# Mutating a minibinder against a snail AP complex sigma subunit

Target, the AP complex subunit sigma from Biomphalaria glabrata: MILFCFIVNKQGRIRLRRNYQHVQEKERELRDTAVINKCLMRSKKQCNFFSHDNMTVVYKMFTTLTLICGTTKDENELAIQELLNVFMDCIATYFQHVSELDIVYNIERVYIILDELIANGCVAYTSKERALVPLQLIDAGS

Starting design, a helical minibinder of 76 residues: NRREREKEEIAEMLMDFLPDIVIEQAKTMNDEPPEEHVRKIRKLLKRNGFSDDQIEEFIEEFRRMYEEAKKELRSQ

Folding the sequences together gives this model.
């Protein structure tokens, strides 16, 4: 099960957040801070996943942004890496490039992409073309 | 309710992001307000169902931050 997904900047500030597991707000904030800090301290030579408490954390660094997923230990890390690749590909295709400004000023559209990829903590669509359909319909005036 | 939670997440993200824009804009050179950013903020908030009063409250806070950042840079 996917427990949460973040997009953070270089300073560790959250630009997008989804929580798929109910957790008390204070406990969630402490967890999120710890996970984000661990991701940002890792070198480019280290693999893009690690254990944190009873979770696996999978992340992908992308220019000034970092995508982060926390999962239960029974999830396939390679499948989650591919999910993060597809997510970034969707963003890059929709905006023609990836910038923090594009994400911030269109955050609801980024959430629409994410919600096509992950539903209730489960991987839903894994195809960029399929995941972009709702935005194509919105832009067509549907 | 889900829509109110989504609006709160957008508002929280914007309040966290606005200081970064304000500082960068104030450093770049001119005394003019960052009207392009104001327009984009309005558009985002309007699309997401914020009231006109809520939107203007955000814009007023953004402009206040901008003026404060300009004062800090001039005192250097």
């Amino acid at each position: 099960m996917i427990l949460f997904c973040f997009i953070v900047n270089k300073q560790g500030r959250i630009r997008l957040r989804r929580n798929y597991q109910h957790v008390q707000e204070k406990e969630r904030e402490l967890r999120d801070t710890a996970v984000i800090n661990k991701c940002l301290m890792r070198s480019k030579k280290q693999c893009n996943f690690f254990s944190h408490d009873n979770m696996t954390v999978v992340y992908k660094m992308f220019t000034t942004l970092t995508l982060i997923c926390g999962t239960t230990k029974d999830e396939n890390e390679l499948a989650i890496q591919e999910l993060l690749n597809v997510f970034m590909d969707c963003i890059a295709t929709y905006f023609q490039h990836v910038s923090e400004l594009d994400i911030v000023y269109n955050i609801e559209r980024v959430y629409i992409i994410l919600d096509e990829l992950i539903a209730n903590g489960c991987v839903a669509y894994t195809s960029k073309e399929r995941a972009l359909v709702p935005l194509q319909l919105i832009d067509a005036g549907s | 309710n889900r829509r109110e939670r989504e609006k709160e997440e957008i508002a929280e993200m914007l309040m966290d992001f606005l200081p970064d824009i304000v500082i960068e804009q104030a450093k770049t050179m001119n005394d003019e307000p960052p009207e392009e950013h104001v327009r984009k903020i309005r558009k985002l908030l309007k699309r997401n169902g914020f009231s006109d009063d809520q939107i203007e409250e955000f814009i007023e806070e953004f402009r206040r931050m901008y003026e404060e950042a300009k004062k800090e840079l001039r005192s250097q």

The site on the target combines a helical stretch, from Glu100 to Asp115, with a strand running from Arg15 to Arg18 and the loop before it. The binder's first helix lies across both regions, bringing acidic residues to the target's arginines and nonpolar ones to its Leu101, Val104 and Ile107. The second helix meets target Tyr105 and Glu108.

All structures and binding outcomes here are computed, and confirming them would take experiments. Each design is built on the best so far, called the incumbent, and compared with it.

## 1. Leu14 to Tyr and Phe17 to Leu

Against the incumbent, Leu14 to Tyr with Phe17 to Leu is predicted to lose heavily on binding. Both sit on the binder's first helix, where Leu14 grazes target Val104 and Phe17 rests against target Arg15, Glu100, Leu101 and Val104. The variant has no reliable bound structure, so its contacts are unknown. Adding bulk at one position while removing a ring from the other may spoil the fit. The starting design remains the incumbent.

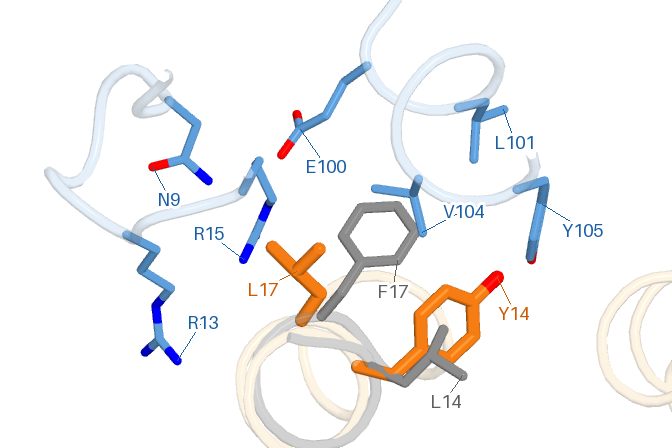
Leu14 to Tyr and Phe17 to Leu, laid onto the earlier pose near target Arg15, Leu101 and Val104, with old side chains gray, new ones orange and target residues blue. Each close-up shows one of several predicted models, with close polar atoms joined by dashes; the text follows the consensus of the predictions, so the two can differ.

## 2. Asp16 to Glu and Arg47 to Lys

The variant with Asp16 to Glu and Arg47 to Lys shows far poorer predicted binding. In the incumbent, Asp16 on the first helix forms salt bridges with target Arg13 and Arg15. Arg47 on the second pairs with target Glu108 and hydrogen bonds to the backbone of target Tyr105. Both mutations preserve charge, yet the complex cannot be modelled with confidence. Reach and hydrogen bonding geometry probably matter at one or both positions, and neither mutation is kept.

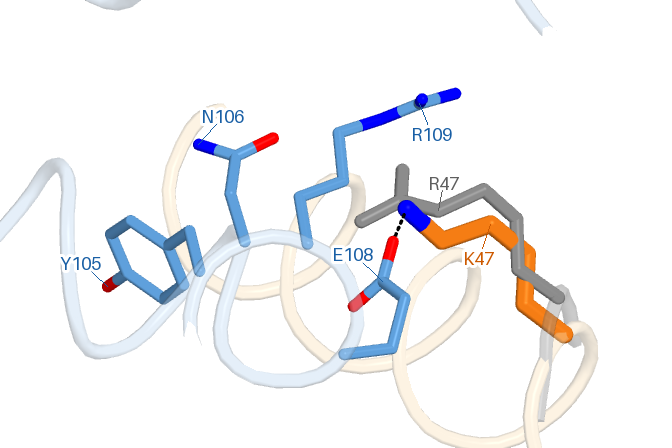
Arg47 to Lys beside target Tyr105, Asn106, Glu108 and Arg109.

## 3. Leu14 to Ala and Phe17 to Arg

With Leu14 to Ala and Phe17 to Arg, predicted binding gets much worse. No dependable pose emerges. Alanine shortens the side chain next to target Val104, while arginine brings a positive charge to a position that faces target Arg15 and the nonpolar Leu101 and Val104. Either change could be costly, and both are discarded.

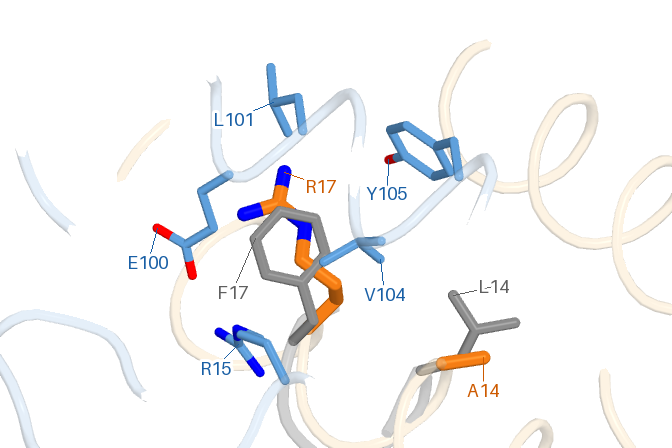
Leu14 to Ala and Phe17 to Arg near target Arg15, Glu100, Leu101 and Val104.

## 4. Tyr66 to Leu

Against the incumbent, Tyr66 to Leu likely ties on predicted binding. This position is on the binder's third helix, and neither side chain makes lasting contact with the target, which fits the lack of effect. Tyr66 stays.

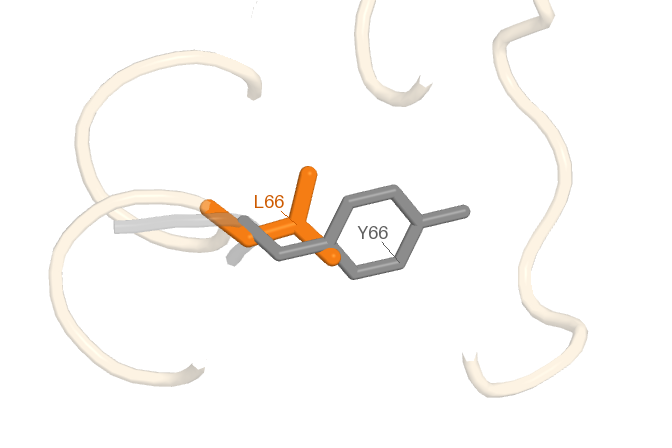
Tyr66 to Leu, with no target residue close enough to draw.

## 5. Arg2 to Leu and Arg47 to Leu

The variant with Arg2 to Leu and Arg47 to Leu shows poorer predicted binding. At the start of the first helix, Arg2 has no regular partner, and Leu2 only brushes target Arg18. Leu47 just reaches target Glu108, giving up the salt bridge to it and the hydrogen bond to the target backbone. Binder Glu9 also switches from target Arg18 to Arg17 and Arg28. The lost polar bonds at position 47 are a plausible cause, though the mutations are not separated. The incumbent stands.

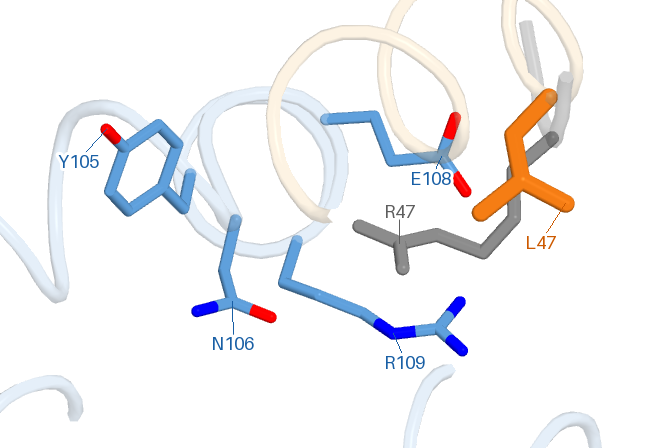
Arg47 to Leu beside target Tyr105, Asn106, Glu108 and Arg109.

## 6. Ile21 to Gly and Leu44 to Phe

When it comes to Ile21 to Gly with Leu44 to Phe, predicted binding falls sharply. In the incumbent, Ile21 on the first helix lightly touches target Tyr105, and Leu44 on the second lies against target Tyr105 and Ile107. The variant cannot be placed reliably. Glycine tends to destabilize helices and phenylalanine may crowd the space that leucine fills, so either could be responsible. Both are dropped.

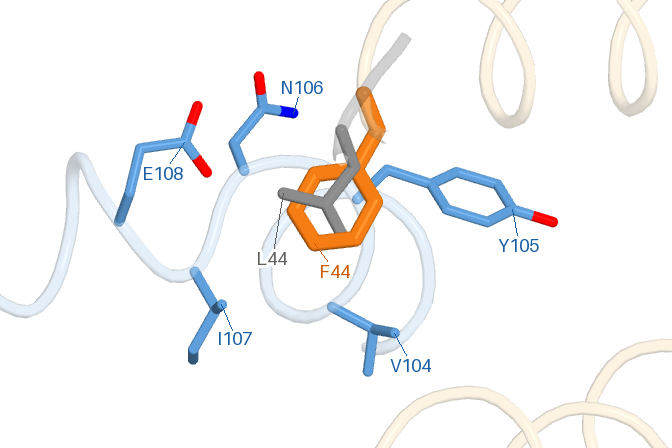
Leu44 to Phe near target Val104, Tyr105, Ile107 and Glu108.

## 7. Met13 to Trp and Asp20 to Gln

Against the incumbent, Met13 to Trp with Asp20 to Gln is expected to lose on binding. On the first helix, Trp13 keeps methionine's contacts with target Arg15, Val104 and Ile107. Gln20 trades the salt bridge to target Arg15 for a hydrogen bond and leans on target Arg13, while binder Asp16 loses its salt bridges to both arginines. Weaker charge pairing may outweigh the relief of removing an acid near target Glu100. The pair is not kept.

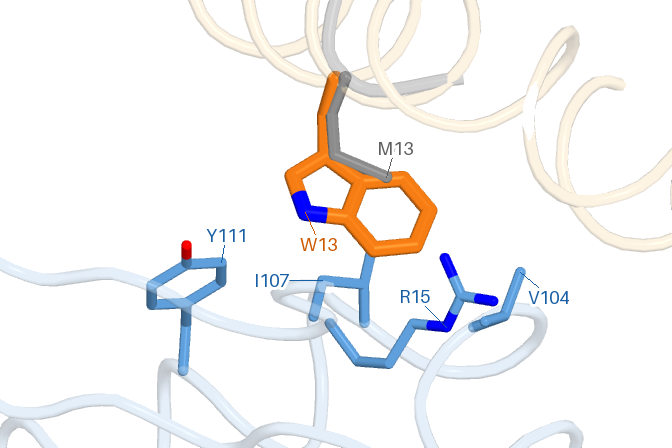
Met13 to Trp near target Arg15, Val104, Ile107 and Tyr111, with the old binder laid onto the new pose.

## 8. Glu9 to Ile and Ile10 to Ala

The variant with Glu9 to Ile and Ile10 to Ala shows much poorer predicted binding. In the incumbent, these first-helix neighbors supply a salt bridge to target Arg18 and a nonpolar contact with target Ile107, respectively. The variant yields no trustworthy pose. Trimming position 10 may leave a gap, but its effect cannot be told apart from that of Ile9. The incumbent is unchanged.

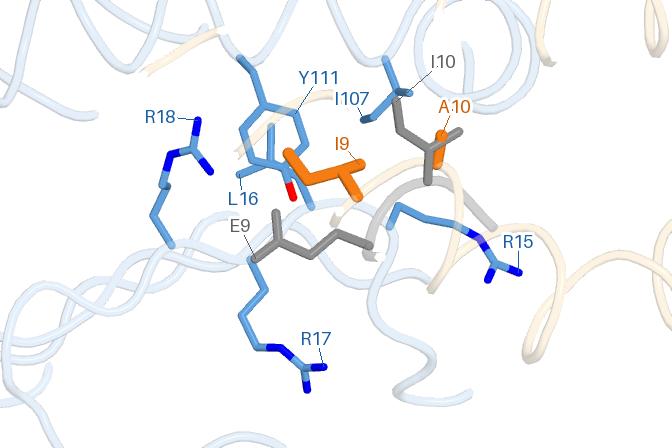
Glu9 to Ile and Ile10 to Ala, laid onto the earlier pose near target Arg17, Arg18, Ile107 and Tyr111.

## 9. Glu12 to Asp

With Glu12 to Asp, predicted binding stays about where it was. Although this residue is on the first helix, neither acid engages the target consistently, so shortening it appears to matter little. Glu12 is retained.

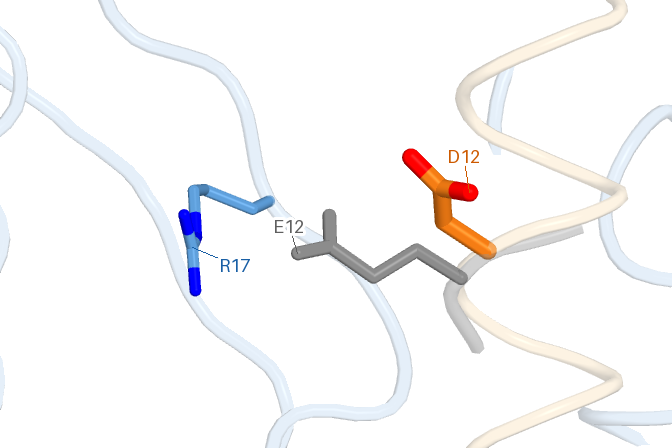
Glu12 to Asp near target Arg17.

## 10. Glu6 to Phe and Lys7 to Met

Against the incumbent, Glu6 to Phe with Lys7 to Met is predicted to win on binding. Neither original residue, early in the first helix, holds a contact with the target. Phe6 now lies against target Glu108 and Tyr111, while Met7 remains unengaged. An aromatic ring can cover both a tyrosine and the carbon portion of a glutamate, so Phe6 is the likelier contributor, though it is not tested alone. Both mutations enter the new incumbent.

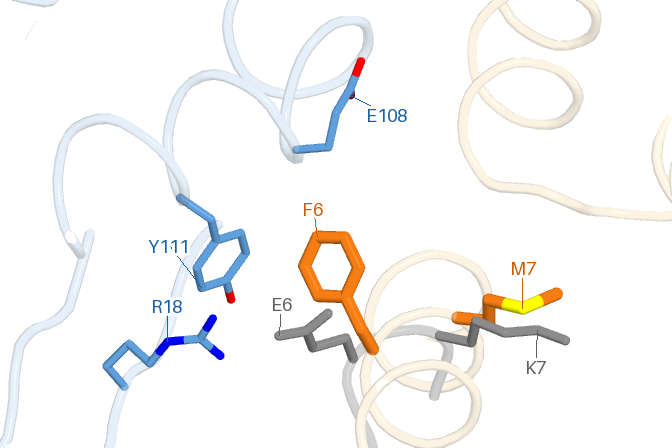
Glu6 to Phe and Lys7 to Met near target Arg18, Glu108 and Tyr111.

## 11. Asp16 to Glu and Phe17 to Tyr

The variant with Asp16 to Glu and Phe17 to Tyr shows poorer predicted binding. Glu16 pairs with target Arg17 in place of Arg13 and Arg15. Tyr17 keeps target Arg15 and picks up Ile14, but leaves Glu100, Leu101 and Val104. Binder Phe6 gains target Ile112, while binder Ile10 loses target Ile107 and binder Met13 loses target Arg15. The first helix seems to settle differently, perhaps to accommodate the longer acid or the added hydroxyl. Neither mutation is carried forward.

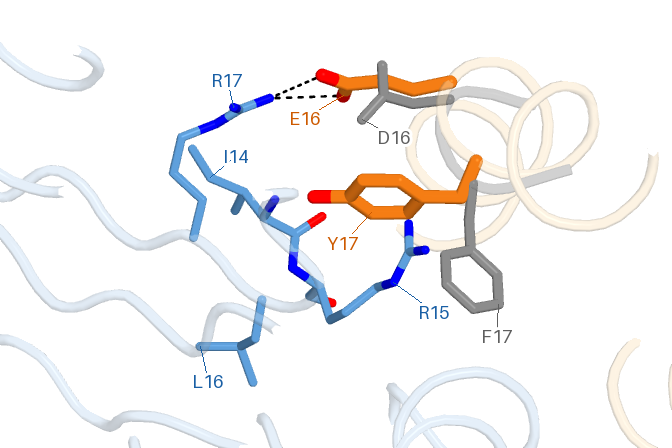
Asp16 to Glu and Phe17 to Tyr near target Ile14, Arg15 and Arg17, with the old binder laid onto the new pose.

## 12. Glu9 to His and Ile10 to Thr

When it comes to Glu9 to His with Ile10 to Thr, predicted binding gets far worse. His9 gives up the salt bridge to target Arg18 and instead rests on target Tyr111 and hydrogen bonds to it. The smaller, more polar Thr10 scarcely reaches target Ile107. As in design 8, shrinking Ile10 accompanies a large loss, which suggests that its nonpolar bulk matters, although position 9 changes both times. The incumbent holds.

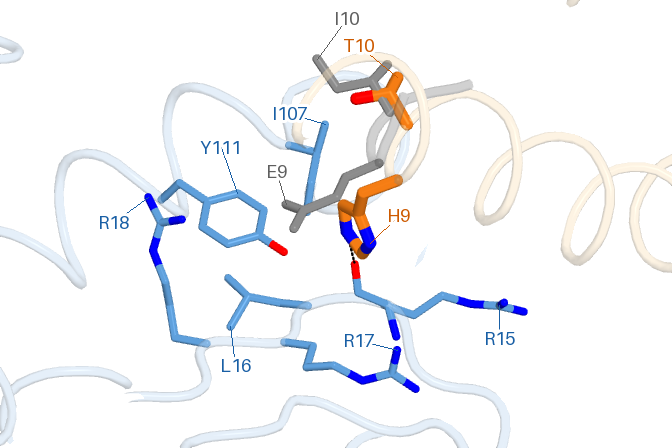
Glu9 to His and Ile10 to Thr near target Arg18, Ile107 and Tyr111.

## 13. Asp20 to Gly and His37 to Leu

Against the incumbent, Asp20 to Gly with His37 to Leu is expected to lose by a wide margin. Gly20 has no side chain to pair with target Arg15 and may loosen the first helix. On the second helix, Leu37 still touches target Tyr105 but cannot make histidine's hydrogen bond to it. Each mutation removes a polar interaction, so the cost may come from either or both. Asp20 and His37 stay.

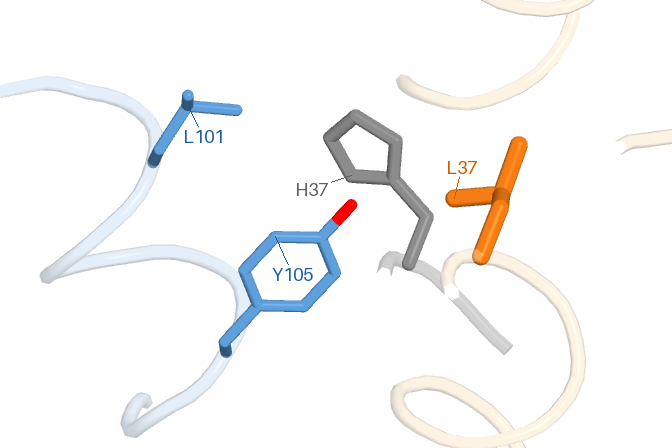
His37 to Leu beside target Leu101 and Tyr105.

## 14. Leu14 to Phe

The Leu14 to Phe variant shows far poorer predicted binding. Where leucine only skims target Val104, the ring presses on Val104 and Tyr105. Meanwhile, binder Ile10 loses target Ile107, binder Met13 loses target Val104, and binder Phe17 loses target Leu101. The larger side chain probably acts as a wedge, making contacts at its neighbors' expense. This single mutation shows that a lightly touching residue need not have room to grow, and Leu14 is kept.

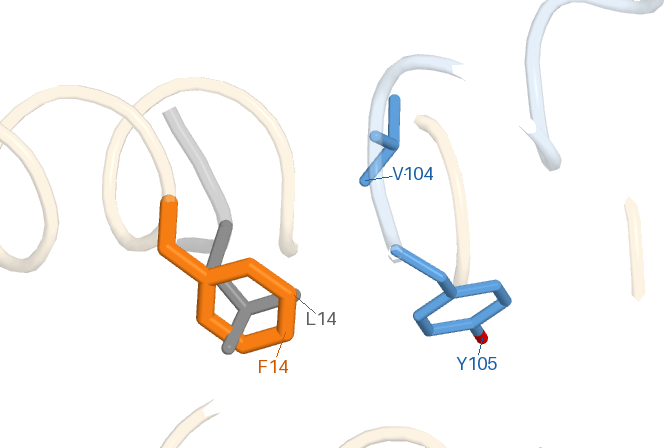
Leu14 to Phe beside target Val104 and Tyr105.

## 15. Met13 to Ile and Phe17 to Met

With Met13 to Ile and Phe17 to Met, predicted binding gets worse. Ile13 keeps target Arg15 but loses Val104 and Ile107, with no new partner in return. Met17 keeps target Arg15, Leu101 and Val104 and loses Glu100, while binder Ile21 gains target Leu101. Flexible methionine may be a poor substitute for the flat ring, but the contacts do not single out a cause. Both mutations are set aside.

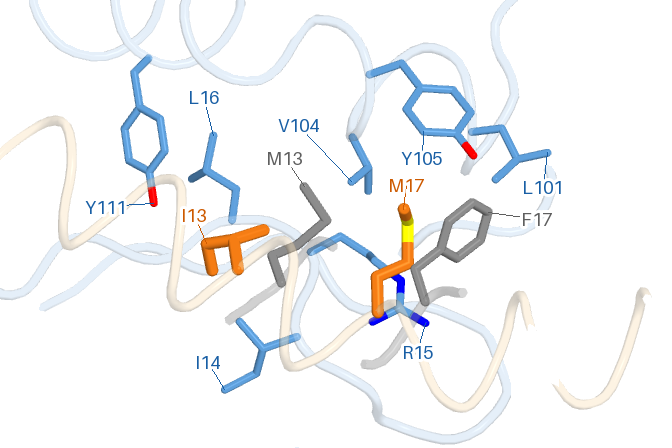
Met13 to Ile and Phe17 to Met near target Arg15, Leu101, Val104 and Tyr111.

## 16. Ile59 to Val

Against the incumbent, Ile59 to Val comes out about even in predicted binding. Neither residue maintains contact with the target from this third-helix position, and the lost methyl group seems to be of little consequence. Ile59 remains.

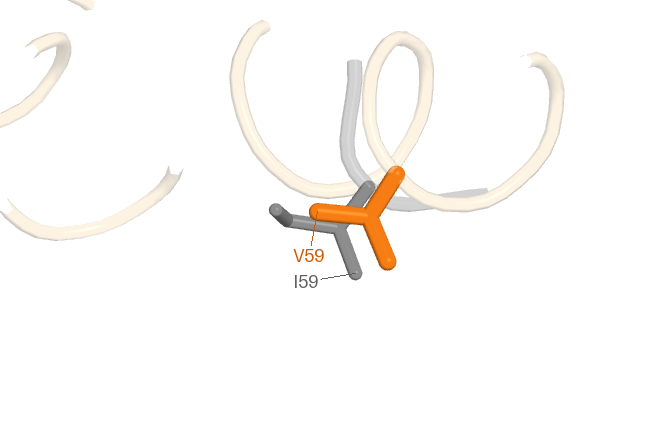
Ile59 to Val, with no target residue within drawing range.

## 17. Met13 to Asp and Lys40 to Tyr

The variant with Met13 to Asp and Lys40 to Tyr shows better predicted binding. Asp13 leaves methionine's partners, target Arg15, Val104 and Ile107, to sit against target Tyr111 and hydrogen bond to it. On the second helix, Tyr40 replaces lysine against target Tyr105, offering a broader, more rigid surface.

Other contacts shift too. Binder Asp16 moves from target Arg13 and Arg15 to Arg17, binder Phe17 exchanges target Glu100 for Ile14, and binder Ile10 gains target Glu108. The new hydrogen bond and the aromatic contact could each help, and both mutations join the incumbent.

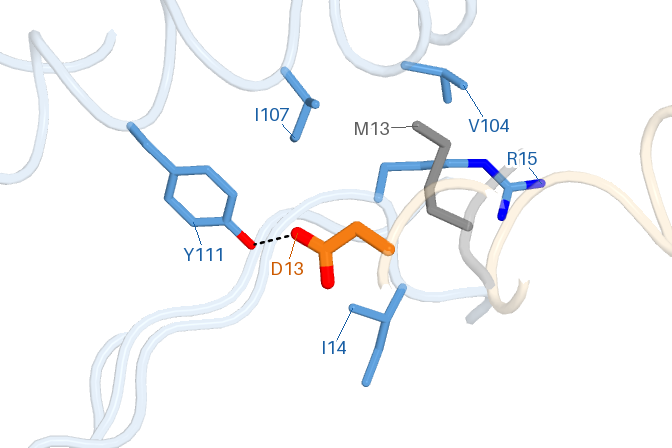
Met13 to Asp near target Arg15, Val104, Ile107 and Tyr111.

## 18. Phe6 to Arg and Leu44 to Tyr

When it comes to Phe6 to Arg with Leu44 to Tyr, predicted binding drops steeply. In the incumbent, Phe6 lies on target Glu108 and Leu44 on target Tyr105. Arginine could in principle pair with that glutamate, but no credible bound structure is found. Losing the ring at position 6 may hurt, as may placing one at position 44, which also accompanied a large loss in design 6. Neither mutation is kept.

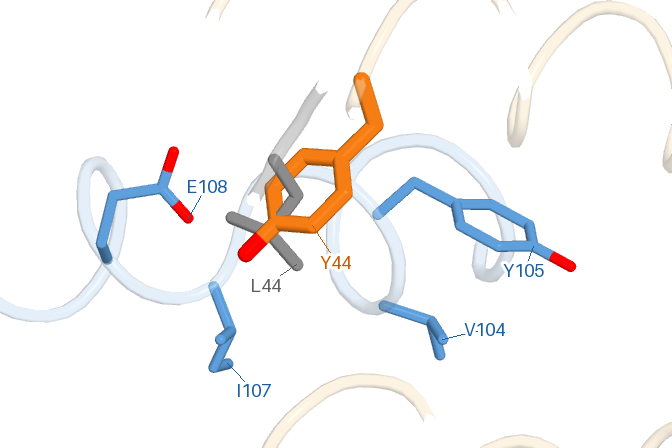
Leu44 to Tyr near target Val104, Tyr105, Ile107 and Glu108.

## 19. Glu9 to Val

Against the incumbent, Glu9 to Val likely wins on predicted binding. Valine gives up the salt bridge to target Arg18 and settles against target Tyr111. Binder Phe6 gains target Ile112, while binder Phe17 loses target Val104. A compact nonpolar group beside the tyrosine ring appears to be worth more here than the charge pair. This also suggests that the missing salt bridge alone does not explain designs 8 and 12, which altered Ile10 as well and lacked Asp13 and Tyr40. Val9 is carried forward.

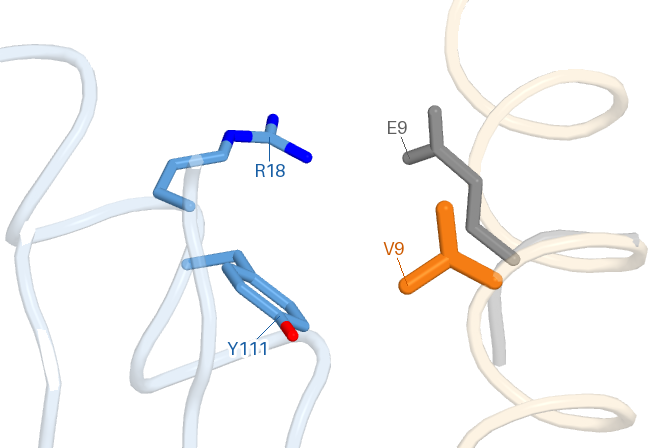
Glu9 to Val near target Arg18 and Tyr111.

## The resulting binder

Design 19 is the best overall, with a confidently modelled interface and far better predicted binding than the start. It carries Glu6 to Phe, Lys7 to Met, Glu9 to Val, Met13 to Asp and Lys40 to Tyr.

Final sequence: NRRERFMEVIAEDLMDFLPDIVIEQAKTMNDEPPEEHVRYIRKLLKRNGFSDDQIEEFIEEFRRMYEEAKKELRSQ

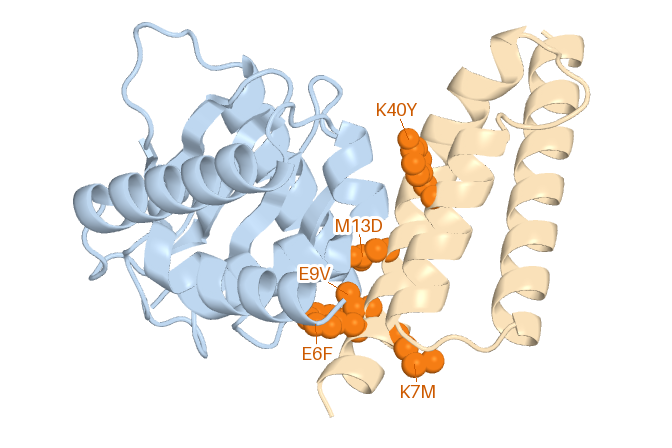
The whole final complex, with the target pale blue, the binder pale orange and the side chains that differ from the start shown as orange spheres.

## What this target wants from a binder

The predictions favor a binder that closes around the target's Tyr111 and Tyr105. At Tyr111, the first helix supplies an aromatic ring at position 6, which also covers target Glu108 and Ile112, a small nonpolar side chain at 9, and a short hydrogen bond acceptor at 13. Target Tyr105 is surrounded by the binder's aliphatic Leu18, Ile41 and Leu44, its aromatic Tyr40 and its hydrogen bonding His37. Of the retained mutations, only Val9 is tested alone.

Beside these clusters, the models favor Phe17 against target Ile14 and Arg15, and Ile21 against target Arg15, Leu101 and Val104. They also favor short acids facing the strand, with binder Asp16 paired to target Arg17 and binder Asp20 to target Arg15. Binder Arg47 and Asn48 hold target Glu108, and Arg47 also bonds to target Asn106 and the backbone of Tyr105.

The clearest thing to avoid, by these predictions, is an aromatic ring at binder position 14. Paired mutations also argue against rings at 44, glycine at 20 or 21, replacing Phe17 or Arg47, and shrinking Ile10, even though Ile10 is not among the final design's persistent contacts. The changes tried at binder positions 12, 59 and 66, which do not engage the target, leave predicted binding about the same.